# A minibinder against a nuclear transport factor 2 family protein

The target was a nuclear transport factor 2 family protein from the pseudomallei group, and the binder was a helical design of 84 residues. All structures and outcomes described here were computed, not measured.

Target sequence: MGAAGAVAPRGCACAALRARPPATEVPRQPRPHRMEIDAISRALQIYFDVMYECDLEKFDLVFHPTSSLFTMKDGELSVRPFARYRSEIAARTPPKSVSQPRMDAILQIAVLSPEIAFAQVRVRLFGKVFIDNLNLLKFDGRWMIVAKIFHHARTIAAV

Starting design: MSKKKEEKDLKLAKKLAKEFKKEYKKAVKKSKGSKDLKKRRKAKTAVAKKYIKKAEKISSSPSFLKAFRKLMNEVIFELEPGIH

Predicted complex (target, then binder):
Amino acid sequence: MGAAGAVAPRGCACAALRARPPATEVPRQPRPHRMEIDAISRALQIYFDVMYECDLEKFDLVFHPTSSLFTMKDGELSVRPFARYRSEIAARTPPKSVSQPRMDAILQIAVLSPEIAFAQVRVRLFGKVFIDNLNLLKFDGRWMIVAKIFHHARTIAAV
Amino acid sequence: MSKKKEEKDLKLAKKLAKEFKKEYKKAVKKSKGSKDLKKRRKAKTAVAKKYIKKAEKISSSPSFLKAFRKLMNEVIFELEPGIH
């Protein structure tokens, strides 16, 4: 009874480069971690409060200084950098000050890595409802928005 | 009776909303010339709060109040369209 199997070494880099193109592999989603989803959800609640209250301390907790807002308006790109948007929020009549109803919702959270995420949310601002696509990065343990792309989804016919 | 009441309430709400628009527009212009962001917000907010109270003093009708709040929302977005 002879079991003299030759053990072939593995790990030849030349064979790996020729045999398997990586083009069929998409970026792998890490397994969603409940703590990361919970942390992103807490950041999104602060974001909803910023939209409702126009509180600049809360704004600074969730918007990274490098962030920008983007939308298409009549076929043209509209870009608002952080400093401009912050000034607009600071000067805005807060929906809270006139007791506007809220329609906040988290529609989607996708955690791409421990430091990269996407969220889609719904926000009511006075008589309009928006869908916001938020790209988030983790800085020093905090999830912050670096891009907001938004769409005016509908106008409330609430009378 | 309900249809006539709603038409009357809408006409009243539109009249009040025209007055609101005039005053809110002045607050928007004042705030553009101010360096104090708190002062800018305060002027606009005061006009909105004033007209909500004025509407409530004019009528307790739910159809009137809903119509006025809808028109007020439209005026705010019309005068400051880039706020989201």

The binder's second helix lay along target residues Ile89 to Val98, while its third helix covered the region around target Phe126. Its C-terminal tail reached the target's strands, and Tyr24 in its first helix hydrogen-bonded to target Thr93.

## Round 1: Phe77→Leu + Ile83→Val

Binder Phe77, in the third helix, rested against target Leu125, Phe126, Lys128 and Phe130, while the tail's Ile83 touched target Arg92, Leu125 and Phe126. The variant was expected to bind far more weakly than the start, which remained the working design. Both replacements lost target Leu125, Leu77 also lost target Phe130, and Val83 lost target Phe126, suggesting poorer coverage of this hydrophobic patch.

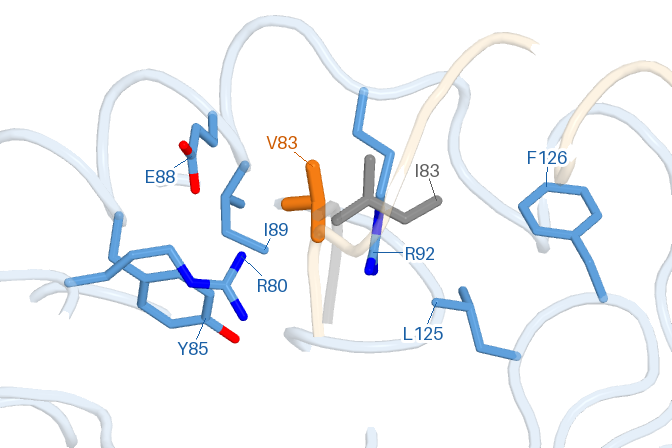
Ile83→Val, with the old side chain gray, the new one orange, and target residues including Arg92, Leu125 and Phe126 blue. Dashes in these pictures mark polar contacts in a single prediction; only those that persist from model to model count as bonds in the text.

## Round 2: Ile52→His + Ile83→Leu

Ile52, in the binder's second helix, touched target Val98, and Ile83 lay against target Arg92, Leu125 and Phe126. With both swapped, the binder ended up stronger in prediction and became the working design. His52 added a hydrogen bond to the backbone of target Val98, although binder Arg69 lost its own. Leu83 kept target Arg92 and Phe126, and binder Thr45 and Met72 gained packing. The binder may have settled more snugly, but neither change was tested alone.

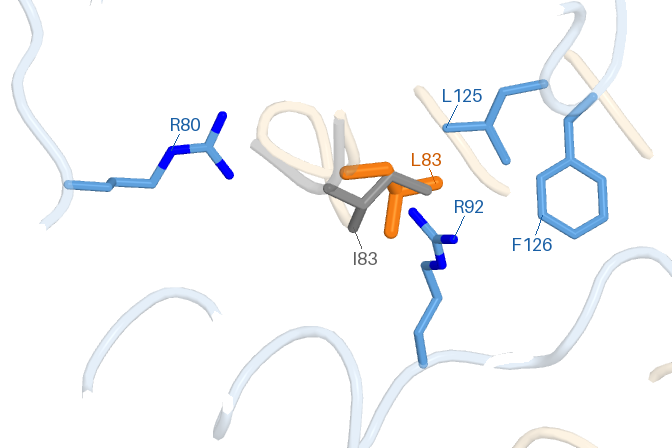
Ile83→Leu beside target Arg80, Arg92, Leu125 and Phe126.

## Round 3: Arg41→Ile + Ala48→Met + Phe77→Val

Arg41, in the binder's second helix, hydrogen-bonded to the backbone of target Cys54, Ile89, Ala90 and Arg92. Binder Ala48 grazed target Thr93 and Val98, and binder Phe77 covered the hydrophobic patch. The predicted outcome was a large loss of binding. No reliable pose emerged, so blaming the removal of arginine's hydrogen-bond donors or the aromatic ring remained conjecture.

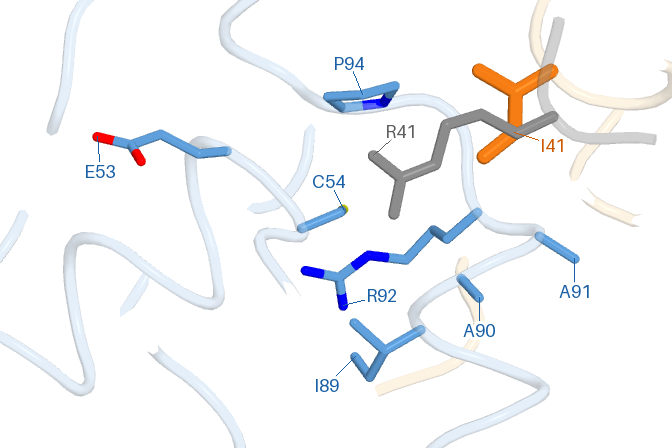
Arg41→Ile with target Cys54, Ile89, Ala90 and Arg92.

## Round 4: Arg40→Trp + Arg41→Val

Binder Arg40 brushed target Ala91, beside the backbone bonds made by Arg41. With these changes, the target was predicted to find the binder a far looser partner. Both new residues touched target Ala91, and Val41 kept target Pro94, but the hydrogen bonds vanished. Nonpolar packing apparently could not replace them.

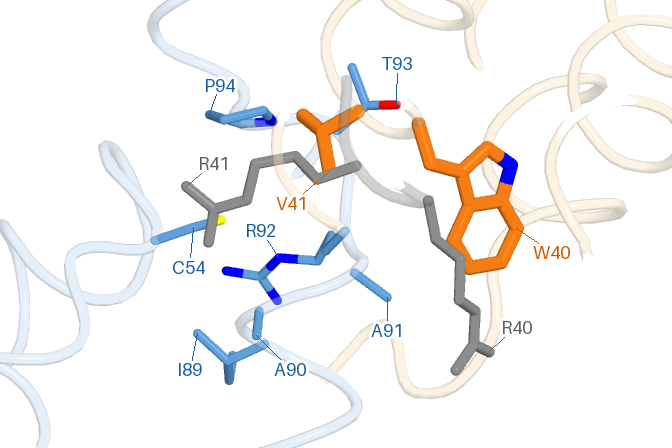
Arg40→Trp + Arg41→Val near target Cys54, Ala91 and Pro94.

## Round 5: Thr45→Gln + His84→Ile

Binder Thr45 touched target Pro94. The binder's last residue, His84, nestled among target Val123, Leu125, Phe130 and Phe150, hydrogen-bonding to target Asp132 and Lys148. Predicted binding deteriorated sharply. Gln45 added target Ser97, but Ile84 touched only target Lys73, Phe130 and Phe150. This pocket probably needed polar bonding as well as bulk.

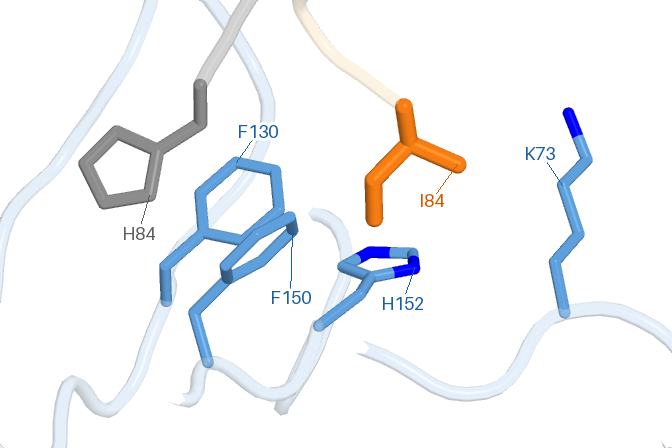
His84→Ile near target Lys73, Phe130 and Phe150, with the old binder laid onto the new pose.

## Round 6: Arg41→Val + Lys44→Asn

Binder Lys44 hydrogen-bonded to the backbone of target Ala91, one helical turn from Arg41 and its bonds. Against the working design, the variant ranked far lower for predicted binding. It could not be placed with confidence, perhaps because both long side chains that reached the target's backbone were gone.

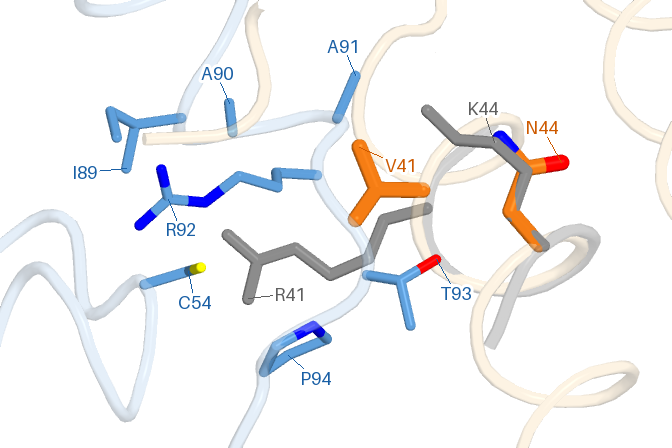
Arg41→Val + Lys44→Asn near target Cys54, Ala91 and Arg92, with the variant laid onto the earlier design's pose.

## Round 7: Arg41→Glu + Ala48→Ile + Phe77→Leu

In the binder, Arg41 gripped the target's backbone, Ala48 made only glancing contact, and Phe77 lay on the hydrophobic patch. The variant was expected to bind much more weakly than the working design. Its pose was uncertain, leaving no contacts to interpret, though a negatively charged glutamate would be a poor partner for backbone carbonyls.

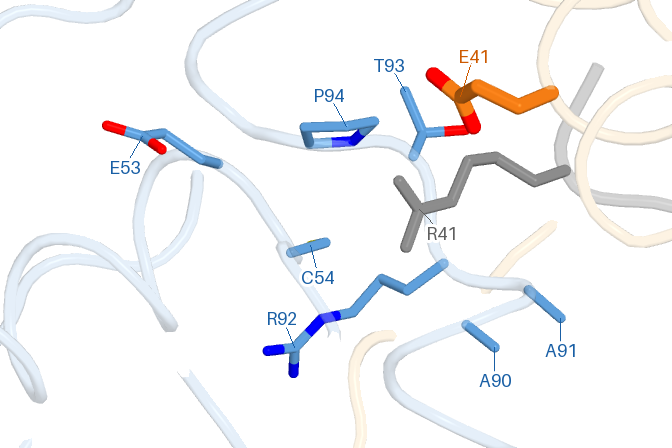
Arg41→Glu with target Glu53, Cys54, Ala90 and Arg92.

## Round 8: His52→Asp + Asn73→His

Binder His52 bonded to the backbone of target Val98, while Asn73 in the third helix bonded to target Gln100 and touched target Phe126. The swaps left a weaker predicted binder. His73 now bonded to target Val98 in place of Gln100, and Asp52 merely skimmed target Ser99. Trading two hydrogen bonds for one may have caused the decline.

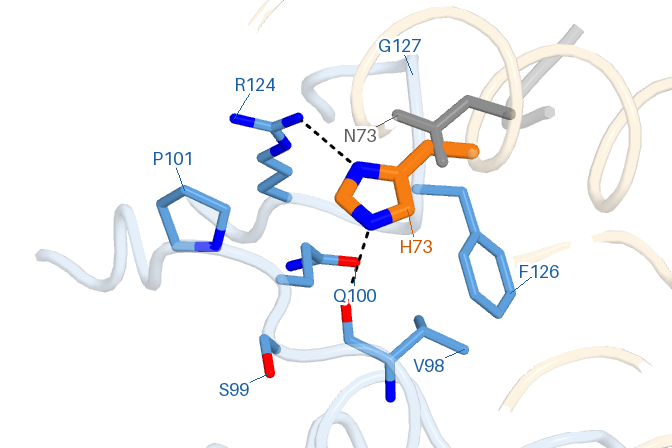
Asn73→His among target Val98, Gln100 and Phe126.

## Round 9: Arg41→Ile + Lys70→Phe

Binder Arg41 held the backbone around target Ala90, and Lys70 in the third helix leaned on target Ala157 and Ala158. The computed outcome was a large loss of binding. Phe70 added target Ile156, but Ile41 retained only packing against target Ala91 and Pro94. The missing arginine bonds were again the likeliest cause.

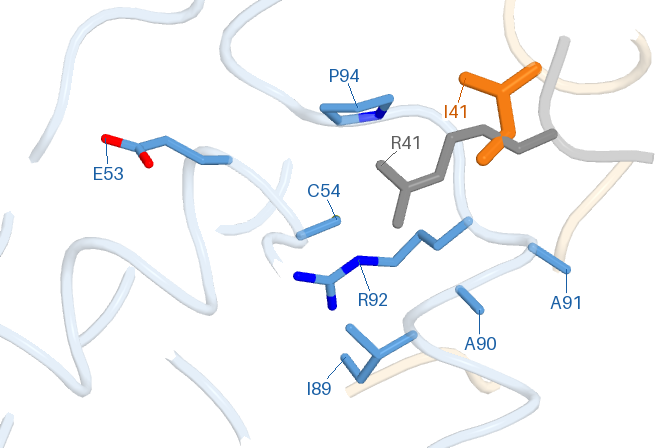
Arg41→Ile beside target Cys54, Ala91 and Pro94.

## Round 10: Arg40→Ser + Arg41→Gly + Lys44→Ile

All three binder residues faced target Ala91, with Arg41 and Lys44 supplying hydrogen bonds to the backbone there and nearby. As modelled, the target found this variant a much looser partner. The replacements scarcely reached it, suggesting that short side chains could not bridge the gap. Glycine may also have destabilized the helix.

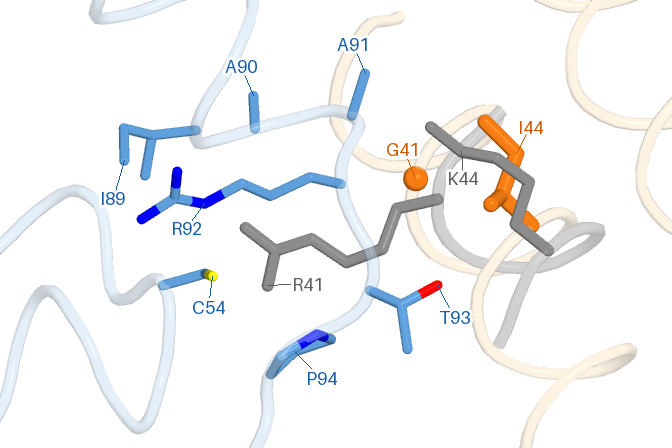
Arg41→Gly + Lys44→Ile near target Ala90, Ala91 and Thr93.

## Round 11: Arg40→Trp + Lys44→Leu + His52→Phe

Binder Arg40 lightly touched target Ala91, while Lys44 and His52 bonded to the backbone of target Ala91 and Val98, respectively. Predicted binding deteriorated greatly. No dependable pose was available to explain why, but keeping binder Arg41 was evidently not enough when these three positions became hydrophobic.

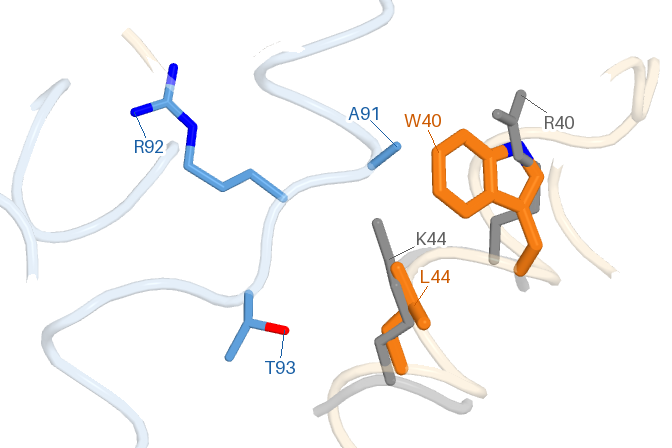
Arg40→Trp + Lys44→Leu with target Ala91, Arg92 and Thr93.

## Round 12: Ala48→Tyr + Phe77→Val + His84→Trp

In the binder, Ala48 hardly met the target, Phe77 covered the hydrophobic patch, and His84 filled the pocket. The variant ranked far below the working design for predicted binding. Tyr48 gained packing against target Val98, but Val77 lost target Leu125 and Phe130, and Trp84 made no bonds to target Asp132 or Lys148. Those losses probably outweighed the gain.

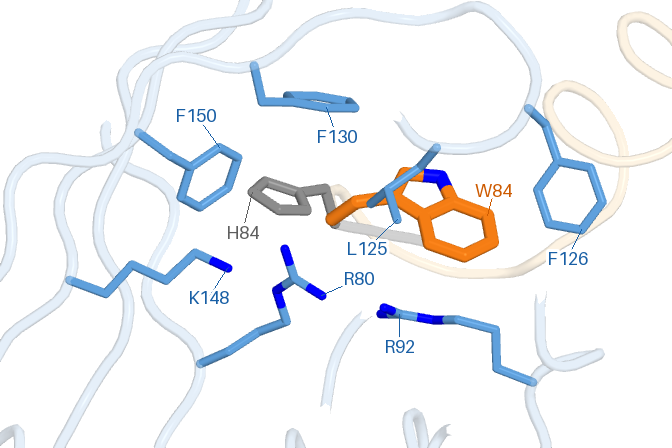
His84→Trp among target Leu125, Phe130, Lys148 and Phe150.

## Round 13: Arg41→Ser + Asn73→Ser + Phe77→Gln

These binder residues engaged the target's backbone, its Gln100 and its hydrophobic patch, respectively. The variant was expected to bind far less tightly. Ser41 kept a hydrogen bond only to target Arg92, Ser73 lost target Gln100, and Gln77 touched only target Lys128. Any of these losses could have contributed.

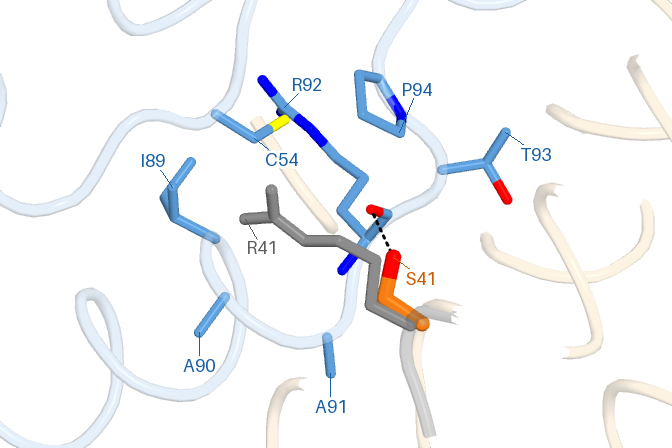
Arg41→Ser beside target Cys54, Ala91 and Arg92.

## Round 14: Lys49→Val + Lys66→Ser + Met72→Phe

Binder Lys49 touched target Ser97. In the third helix, Lys66 grazed target Val159 and Met72 rested on target Val98. With these swaps the binder ended up stronger in prediction and became the working design. Val49 kept target Ser97 and Ser66 remained peripheral, while Phe72 reached both Val98 and Phe126 of the target. An aromatic ring bridging two nonpolar side chains was a plausible explanation, although that change was never isolated.

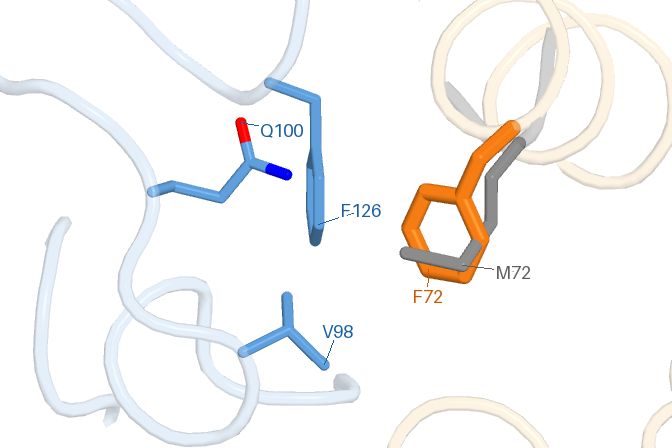
Met72→Phe with target Val98, Gln100 and Phe126.

## Round 15: Ile76→Val + Leu83→Asn + His84→Phe

Binder Ile76 and Leu83 both pressed against target Phe126, and His84 bonded to target Asp132 and Lys148. The predicted outcome was a loss of binding. Val76 barely reached target Phe126, Asn83 left it while bonding to target Arg92, and Phe84 kept only target Phe130 and Phe150. Thinner packing and the missing histidine bonds probably both mattered.

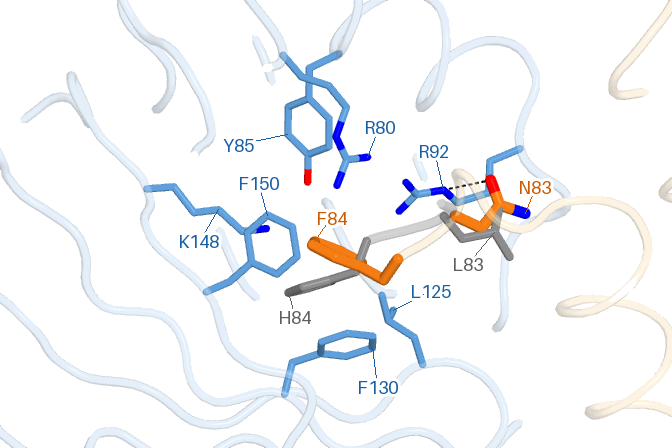
Leu83→Asn + His84→Phe near target Arg92, Phe130, Lys148 and Phe150.

## Round 16: Ala67→Phe + Asn73→Asp

Binder Ala67, in the third helix, had no consistent partner, whereas Asn73 bonded to target Gln100 and touched target Phe126 and Gly127. The target was predicted to find the variant an essentially unchanged partner, and the changes were not kept. Phe67 reached target Val159, and Asp73 preserved the old contacts while adding a salt bridge to target Arg124. The added contacts brought no evident benefit, perhaps because stripping water from the charges offset them.

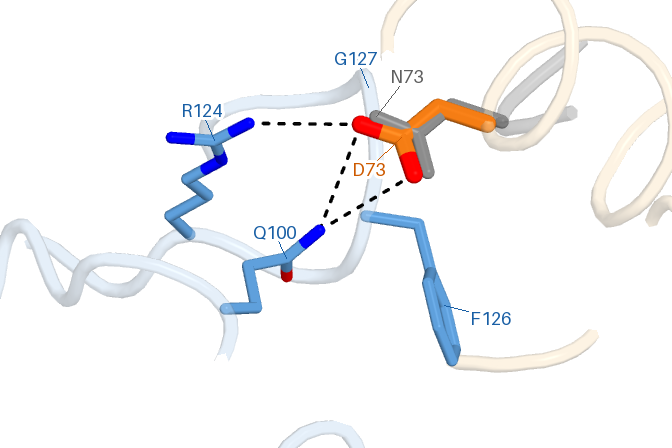
Asn73→Asp beside target Gln100, Arg124, Phe126 and Gly127.

## The resulting design

The best design carried Lys49→Val + Ile52→His + Lys66→Ser + Met72→Phe + Ile83→Leu. It ranked far above the start for predicted binding, with a confidently modelled interface.

Final design: MSKKKEEKDLKLAKKLAKEFKKEYKKAVKKSKGSKDLKKRRKAKTAVAVKYHKKAEKISSSPSFLSAFRKLFNEVIFELEPGLH

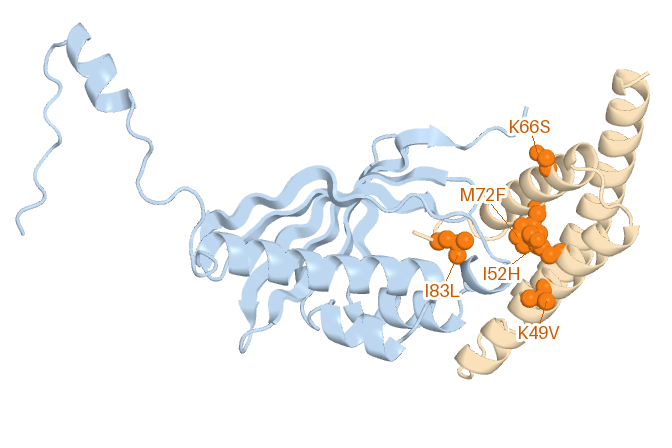
The final complex, with the target pale blue, the binder pale orange, and side chains that differ from the start as orange spheres.

## What this target wants from a binder

The predictions favored three binder anchors: arginine at 41 to hydrogen-bond to the target's backbone, phenylalanine at 77 to cover the patch from target Leu125 to Phe130, and histidine at 84 to pair with target Asp132 and Lys148 in an otherwise hydrophobic pocket. In support, they favored the binder's bulky nonpolar Phe72, Ile76 and Leu83 around target Phe126, Lys44 near target Ala91, His52 against target Val98, and asparagine or aspartate at 73 facing target Gln100.

They disfavored trading hydrogen-bonding side chains for hydrophobic ones at 41, 44 and 84, and shrinking the residues over the patch. Every variant that replaced an anchor was predicted to bind worse, even with new contacts elsewhere. Because changes always came in groups, each position's individual role remained an inference.